# Side-chain substitutions in a minibinder against a Sphingobacterium TfoX family protein

The target is a TfoX family protein from Sphingobacterium, possibly a single domain of it. Its binding site spans strands and loops, where methionines and aromatic residues lie among charged side chains, mostly lysines.

Target sequence: MAYNNELVNRVRERLSLEDNMEVEEKKMFSGLSFLVNGKMCINISHDNLMCRYNAELEDEVSGKKGFLPMMMKGKQLKGYCYVEPSGFQKSDDFEYWIKTCLDYNPSAKASKKKM

The binder has 69 residues and meets the target with two helices joined by a loop.

Starting sequence: QAETIEERLERIEELFDQEMEQFEQIIMQMLEQAADEDDDDDLTDLFDSAIDLSIKYQRNQEELLRLLQ

A model of the two together, with the target as the first chain:
Amino acid sequence: MAYNNELVNRVRERLSLEDNMEVEEKKMFSGLSFLVNGKMCINISHDNLMCRYNAELEDEVSGKKGFLPMMMKGKQLKGYCYVEPSGFQKSDDFEYWIKTCLDYNPSAKASKKKM
Amino acid sequence: QAETIEERLERIEELFDQEMEQFEQIIMQMLEQAADEDDDDDLTDLFDSAIDLSIKYQRNQEELLRLLQ
């Protein structure tokens, strides 16, 4: 598995401070995903965070230190990004990304269940 | 040198991990093909759907393991 366990522990510890939130951990896409209330919220890939965010915030989040757009064949998947360690080295920066992901999570799309 | 129940369950877990890797590779190939063929608007929605499908698949694997114990 290609993900930093120290970073996983850091995210796990931070999420444990939240009340009334169901958190699950699953291995997905060669990383470790934190599911919040049944939806993928934040993922650890190698030494990076992978964040799911409100695409309307693109101008704000894309200007943050350590932001890497998620690219597929030269096309950006807006609403998904990676964050390099330089972008969460400081506690305030780490907290920014956790909050950004948690703020989006209630709005995240769920699968079609009536199939 | 008979294999214990615990050792058999570990092998099933390893097989499930391998299946998930193959499933995810197929999903990524489909996303790459969609990126070549389609306009950009649907790519994020397709990835959202792929993530949800992966979660459902893993939950089914976990339920099977729970029933075997």

All structures and outcomes are computed rather than measured, with each effect assessed at the interface of a predicted complex. Each candidate is made from and compared with the reference, the best design so far, which is initially the starting sequence.

## The middle of helix 2

With D48E in place, predicted binding stays level. The longer acid keeps the salt bridge to target Arg52 and the hydrogen bond to target Tyr80 but leaves target Lys109. Nearby, binder Ile51 trades target Tyr80 for Phe29, and binder Asp52 loses contacts with the target's Ala110–Ser111 segment.

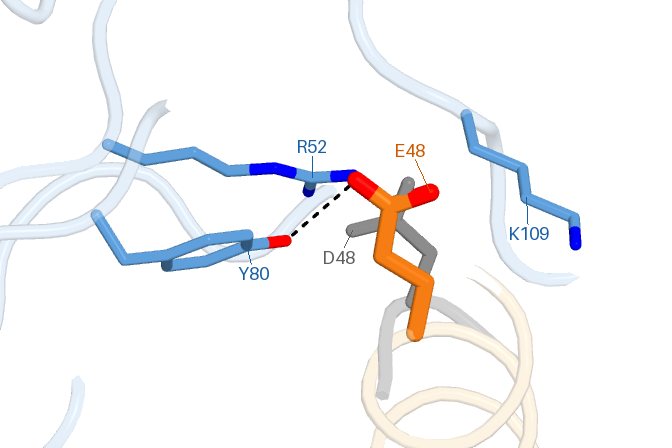
D48E, with the old side chain in gray, the new one in orange, and target Arg52, Tyr80 and Lys109 in blue. The close-ups each come from a single predicted structure, whose polar contacts are dashed; the description keeps to bonds found in a majority of the models.

I51V on the binder leaves computed binding flat against the reference. The smaller valine still meets target Met40 but no longer reaches Tyr80, suggesting that this contact is dispensable.

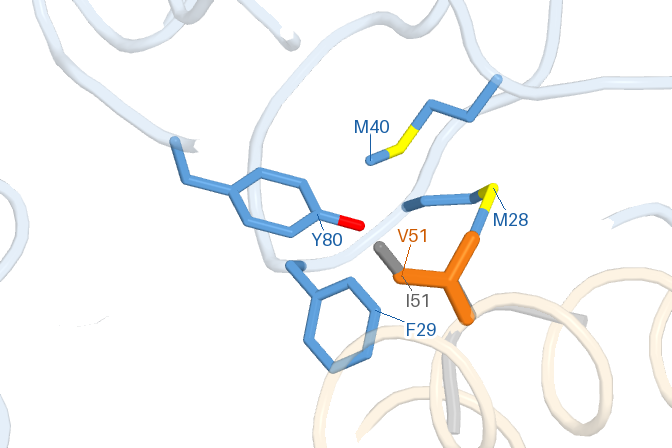
I51V with target Met28, Phe29, Met40 and Tyr80.

According to the prediction, D45M makes the binder no better or worse at holding the target. The aspartate only grazes target Lys109, and methionine finds no lasting partner.

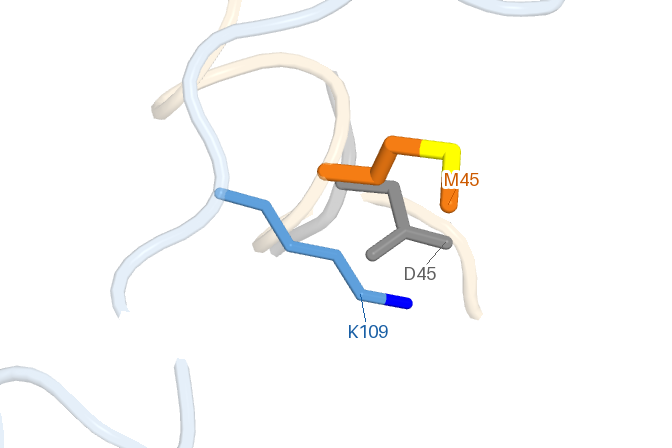
D45M beside target Lys109.

## Contacts along both helices

With L31N+E32Q+I55G in place, predicted binding falls sharply, and the complex cannot be modelled reliably. In the reference, binder Leu31 and Glu32 rest against target Met72, while binder Ile55 covers target Met28 and Leu35. Lost hydrophobic surface and a helix-weakening glycine are plausible causes, but their effects are not separated.

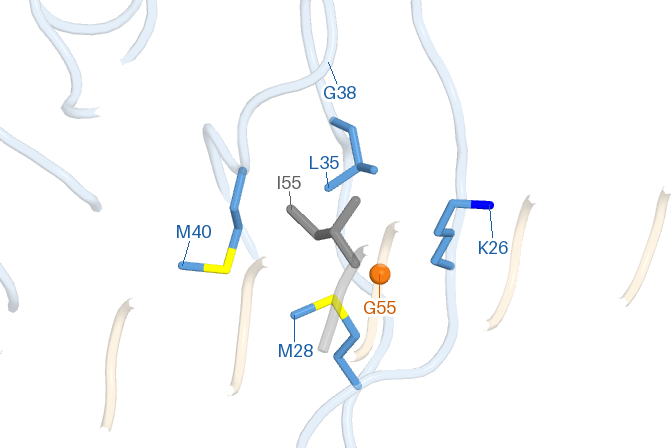
I55G, overlaid on the reference pose, with target Met28, Leu35 and Met40.

D45Q leaves modelled binding flat relative to the reference. Like methionine, glutamine gives up the marginal contact with target Lys109, so the charge here appears to contribute little in this background.

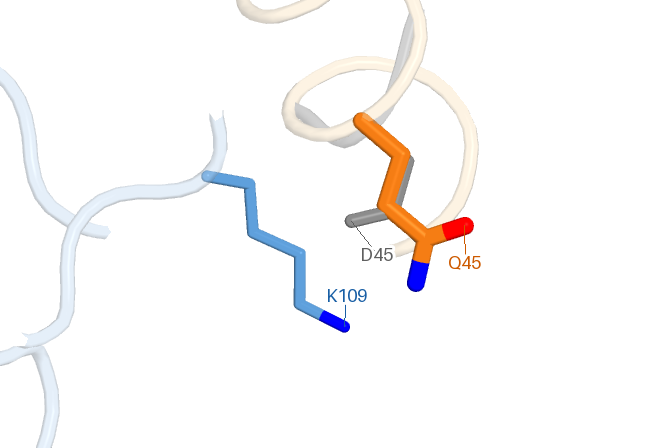
D45Q beside target Lys109.

The prediction for S54A is a binder that holds the target about as well as the reference. Serine lies against target Phe29, whereas alanine only brushes target Met28 and Phe29. The hydroxyl seems unnecessary.

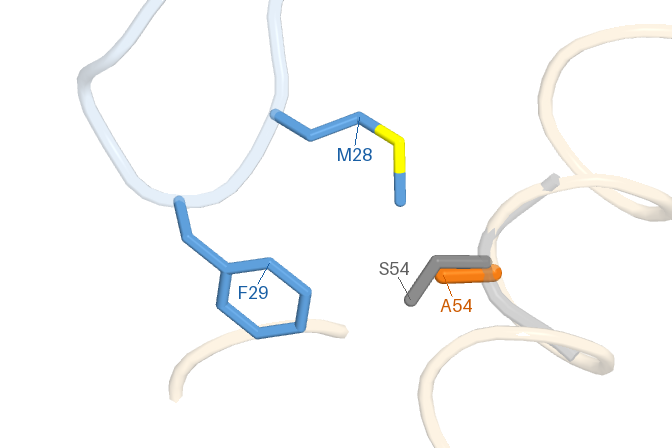
S54A with target Met28 and Phe29.

With D36E+D45A+Q58A in place, computed binding stays level. Binder Glu36 preserves the salt bridge to target Lys73, and position 45 remains peripheral. Binder Ala58 cannot make glutamine's hydrogen bond to the backbone of target Lys27, though added packing elsewhere, including binder Glu62 against target Lys26, may compensate.

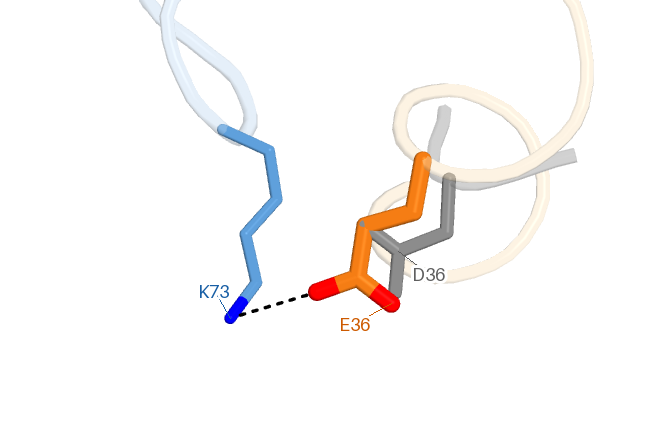
D36E beside target Lys73.

S54T+K56Q+R59Q leaves predicted binding flat against the reference. Binder Thr54 contacts target Met28 as well as Phe29, and binder Gln56 skims target Ser111. The salt bridge from binder position 59 to target Glu24 disappears without a net cost in this combination.

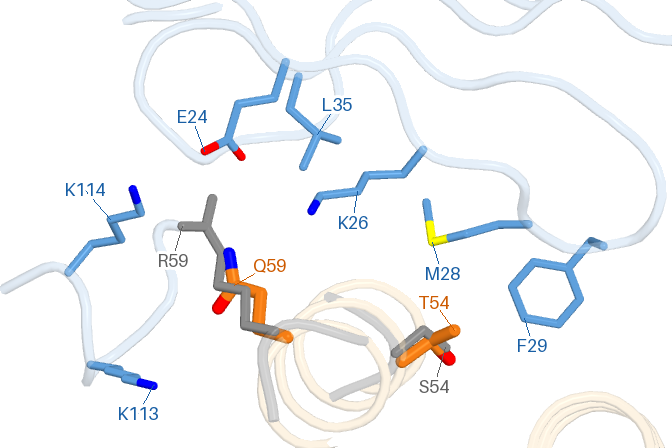
R59Q and S54T with target Glu24, Lys26, Met28 and Phe29.

According to the prediction, I51L neither strengthens nor weakens the hold on the target. Leucine keeps target Met40 and Tyr80 and also reaches Phe29. Together with the valine result, this suggests a patch that accepts aliphatic side chains of several shapes.

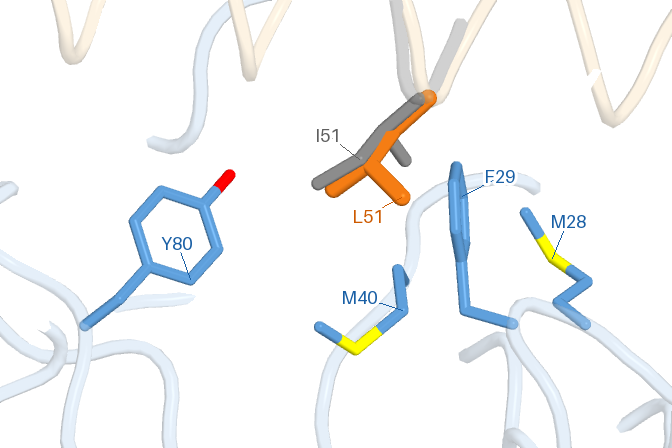
I51L with target Met28, Phe29, Met40 and Tyr80.

With E24D in helix 1 of the binder, modelled binding stays level. The shorter acid loses contact with target Met28 but still lies against target Phe29 and hydrogen-bonds to its backbone.

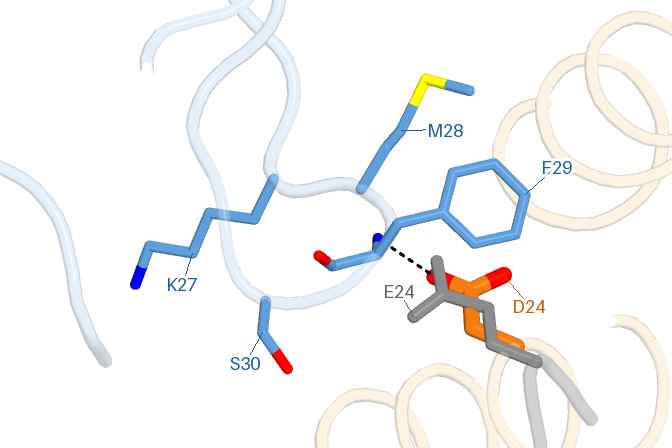
Binder E24D with target Lys27, Met28, Phe29 and Ser30.

L31F brings predicted binding down from the reference. Phenylalanine retains leucine's contact with target Met72 and adds target Leu77, so the contacts do not explain the decline. The rigid ring may fit this loop surface less comfortably than leucine.

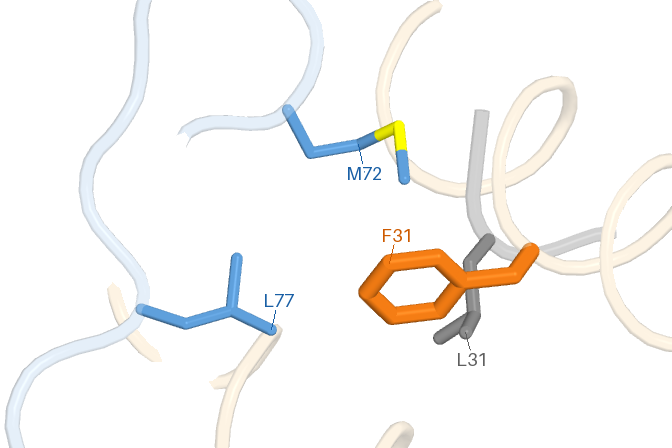
L31F with target Met72 and Leu77.

According to the prediction, L43Y+F47P+D48E makes the binder far worse at holding the target, and no dependable arrangement emerges. In the reference, binder Leu43 touches target Leu77, and binder Phe47 nestles among target Met50, Met70, Leu77 and Tyr80. Proline removes that ring and can distort helix 2, making it the likeliest cause. D48E is tolerated alone, but L43Y may also contribute.

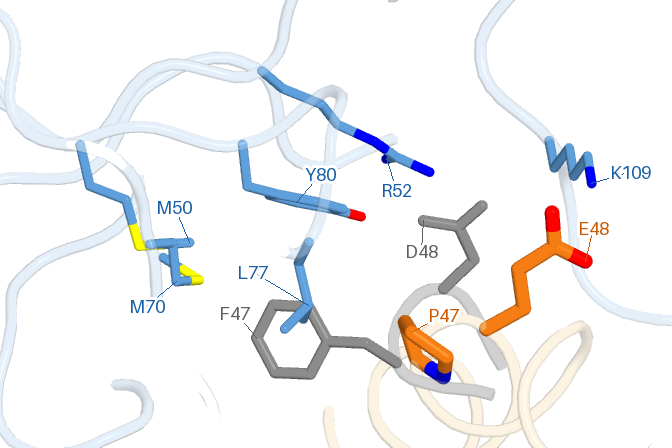
D48E and F47P, overlaid on the reference pose, with target Met50, Arg52, Met70, Leu77 and Tyr80.

## The connecting loop and the flanks of the interface

With E24D+D41E+R59Y in place, predicted binding rises, and this candidate replaces the starting design as the reference. Binder Tyr59 exchanges arginine's salt bridge with target Glu24 for a hydrogen bond and lies against target Glu24 and Lys26. A neutral, polar ring plausibly suits these opposite charges. Binder Asp24 keeps the backbone hydrogen bond to target Phe29, while Glu41 in the binder's loop has no stable partner on the target. Binder Phe47 and Ile51 also gain contact with target Phe29. The improvement belongs to the set, and all three mutations are carried forward.

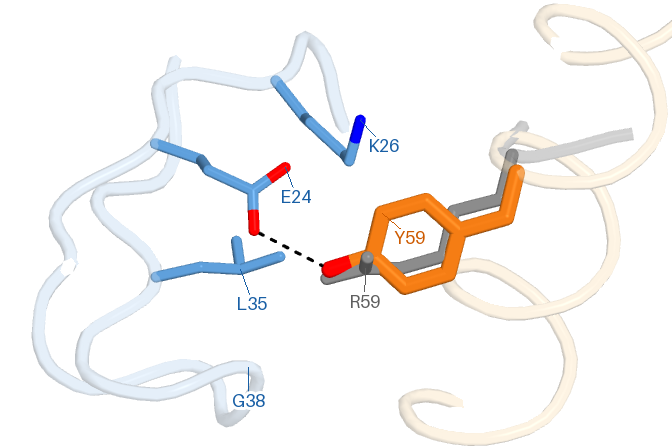
R59Y with target Glu24, Lys26, Leu35 and Gly38.

A35V+D36Q+K56P sends computed binding far below the new reference and leaves the binder's placement uncertain. In the reference, binder Ala35 fits against target Met72 and Lys73, binder Asp36 pairs with that lysine, and binder Lys56 makes only glancing contact. Valine could crowd the target loop, glutamine removes a complementary charge, and proline could break helix 2. Any of these may be responsible.

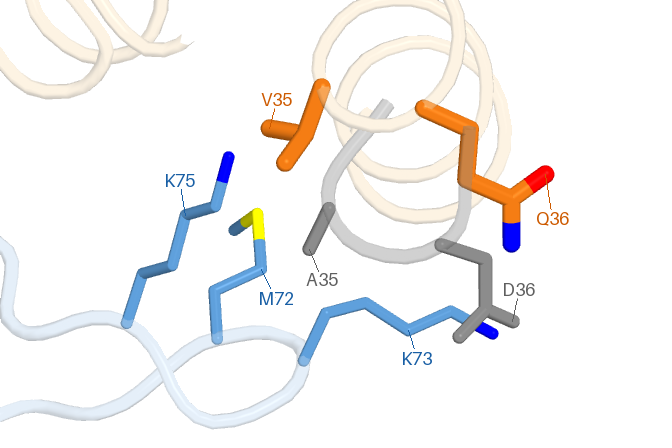
A35V and D36Q with target Met72, Lys73 and Lys75.

E21P+L31F+D45N is predicted to weaken the hold on the target. Binder Phe31 still meets target Met72, but binder Ala35 loses its packing against that loop. Binder Asn45 forfeits a salt bridge to target Lys109 that aspartate makes in this reference, and proline enters helix 1 at a position with little target contact. The decline agrees with the earlier L31F result, although the other mutations may add to it.

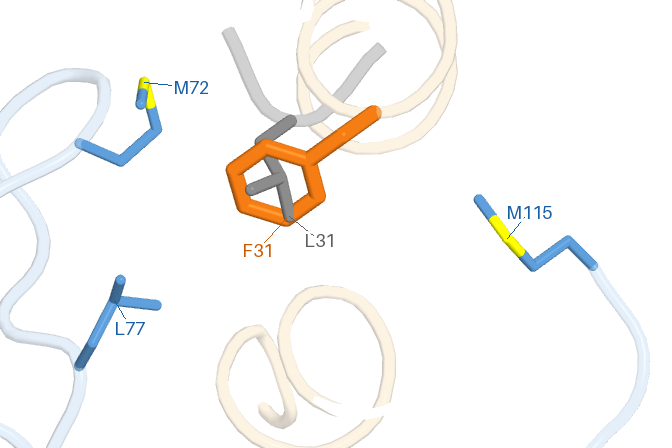
L31F with target Met72, Leu77 and Met115.

With D36A+Q58T+Y59R in place, expected binding stays level. Binder Ala36 loses the salt bridge to target Lys73, and binder Thr58 loses the hydrogen bond to the backbone of target Lys27. Binder Arg59 regains its salt bridge to target Glu24 but sits near the like charge of target Lys26. The contacts do not readily explain the level result, which cautions against crediting tyrosine alone for the earlier gain.

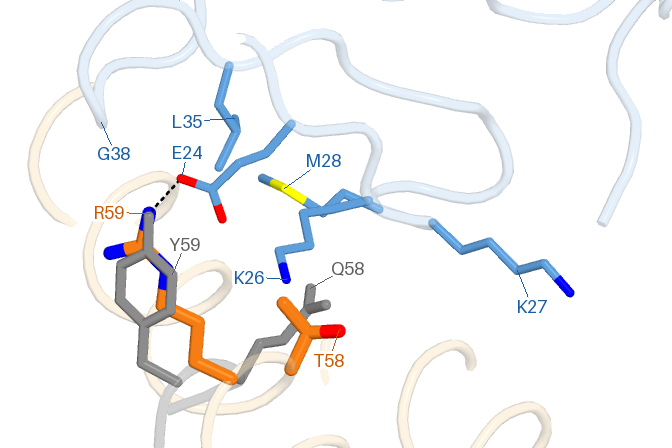
Y59R and Q58T with target Glu24, Lys26 and Lys27.

## Polar contacts with the target backbone

D24M+D52Y+E62D puts predicted binding far below the reference, with no trustworthy model of the complex. Methionine cannot reproduce the hydrogen bond from binder Asp24 to target Phe29. Tyrosine adds bulk where binder Asp52 meets target Ser111, and shortening binder Glu62 may strain its salt bridge to target Lys26. This candidate cannot distinguish among these explanations.

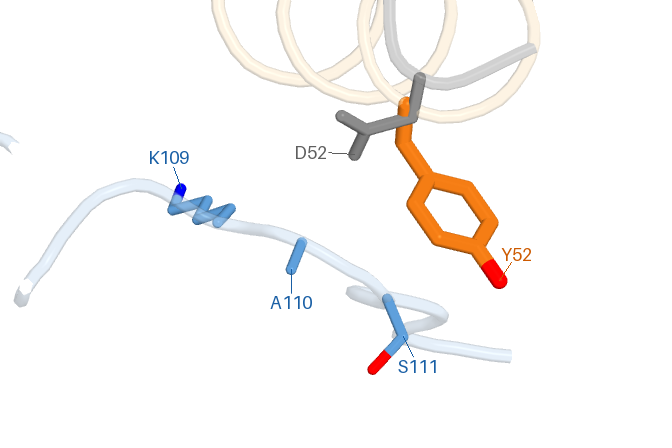
D52Y with target Lys109, Ala110 and Ser111.

According to the prediction, D24M alone makes the binder worse at holding the target. Methionine still touches target Phe29, but the backbone hydrogen bond is gone, and binder Ile27 loses contact with the same residue. Glutamate and aspartate both make this bond and perform alike, so an acceptor here probably matters. The decline is smaller than for the preceding candidate, implying a further cost from D52Y, E62D or both.

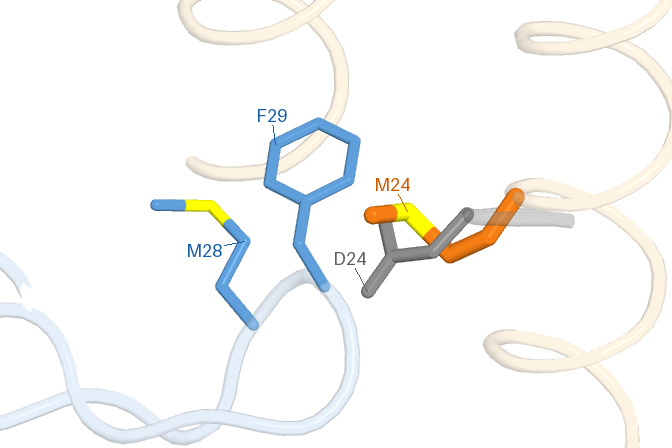
Binder D24M with target Met28 and Phe29.

With S54R in place, predicted binding rises, and the mutation is retained. Serine only grazes target Met28 in the reference, whereas arginine lies against it and hydrogen-bonds to the backbone of target Lys27. Binder Gln58 gives up its own bond to that backbone, and binder Asp24 gains contact with target Met28. Arginine's long stem and hydrogen-donating tip may supply a reach that alanine and threonine lack, although those were tested in the starting background, threonine alongside other mutations.

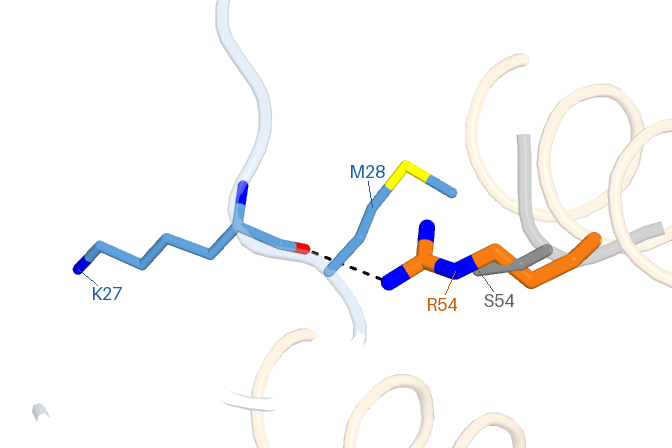
S54R with target Lys27 and Met28.

## The complete interface

The best design carries E24D+D41E+S54R+R59Y. Its predicted binding is far better than that of the starting design, and its interface is modelled with confidence.

Final sequence: QAETIEERLERIEELFDQEMEQFDQIIMQMLEQAADEDDDEDLTDLFDSAIDLRIKYQYNQEELLRLLQ

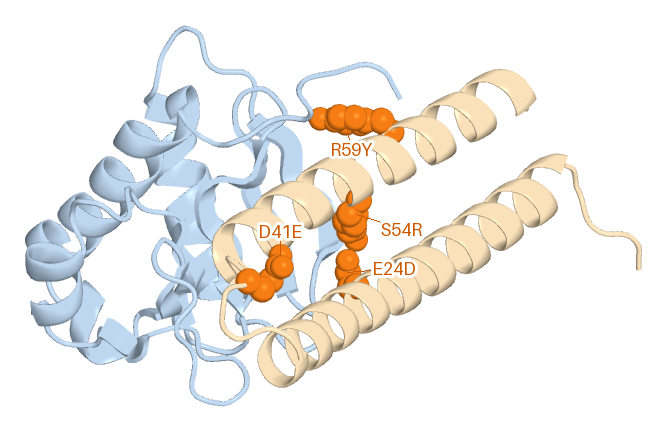
The final complex, with the target in pale blue, the binder in pale orange, and side chains that differ from the start as orange spheres.

The predictions favor a hydrophobic center on intact helices. Binder Phe47 sits among target Phe29, Met50, Met70, Leu77 and Tyr80, and binder Ile55 covers target Met28 and Leu35, though neither position is tested alone. Binder position 51 accepts isoleucine, leucine or valine, while position 31 prefers leucine to phenylalanine against target Met72.

Around this center, the predictions favor side chains that hydrogen-bond to the target backbone: an acid at binder position 24 for target Phe29, and arginine at position 54 for target Lys27. Binder Tyr59 fits beside target Glu24 and Lys26, with support only as part of a combination. Binder acids at 36, 45, 48 and 62 complement target Lys73, Lys109, Arg52 and Lys26, respectively, although some candidates lose the charge at 36 or 45 without a net penalty.

The clearest mutations to avoid are L31F and D24M, each of which lowers predicted binding on its own. The combined mutations also argue, less directly, against proline or glycine within the helices, against stripping the hydrophobic center, and against pairing a bulky residue at binder position 52 with a shortened acid at 62.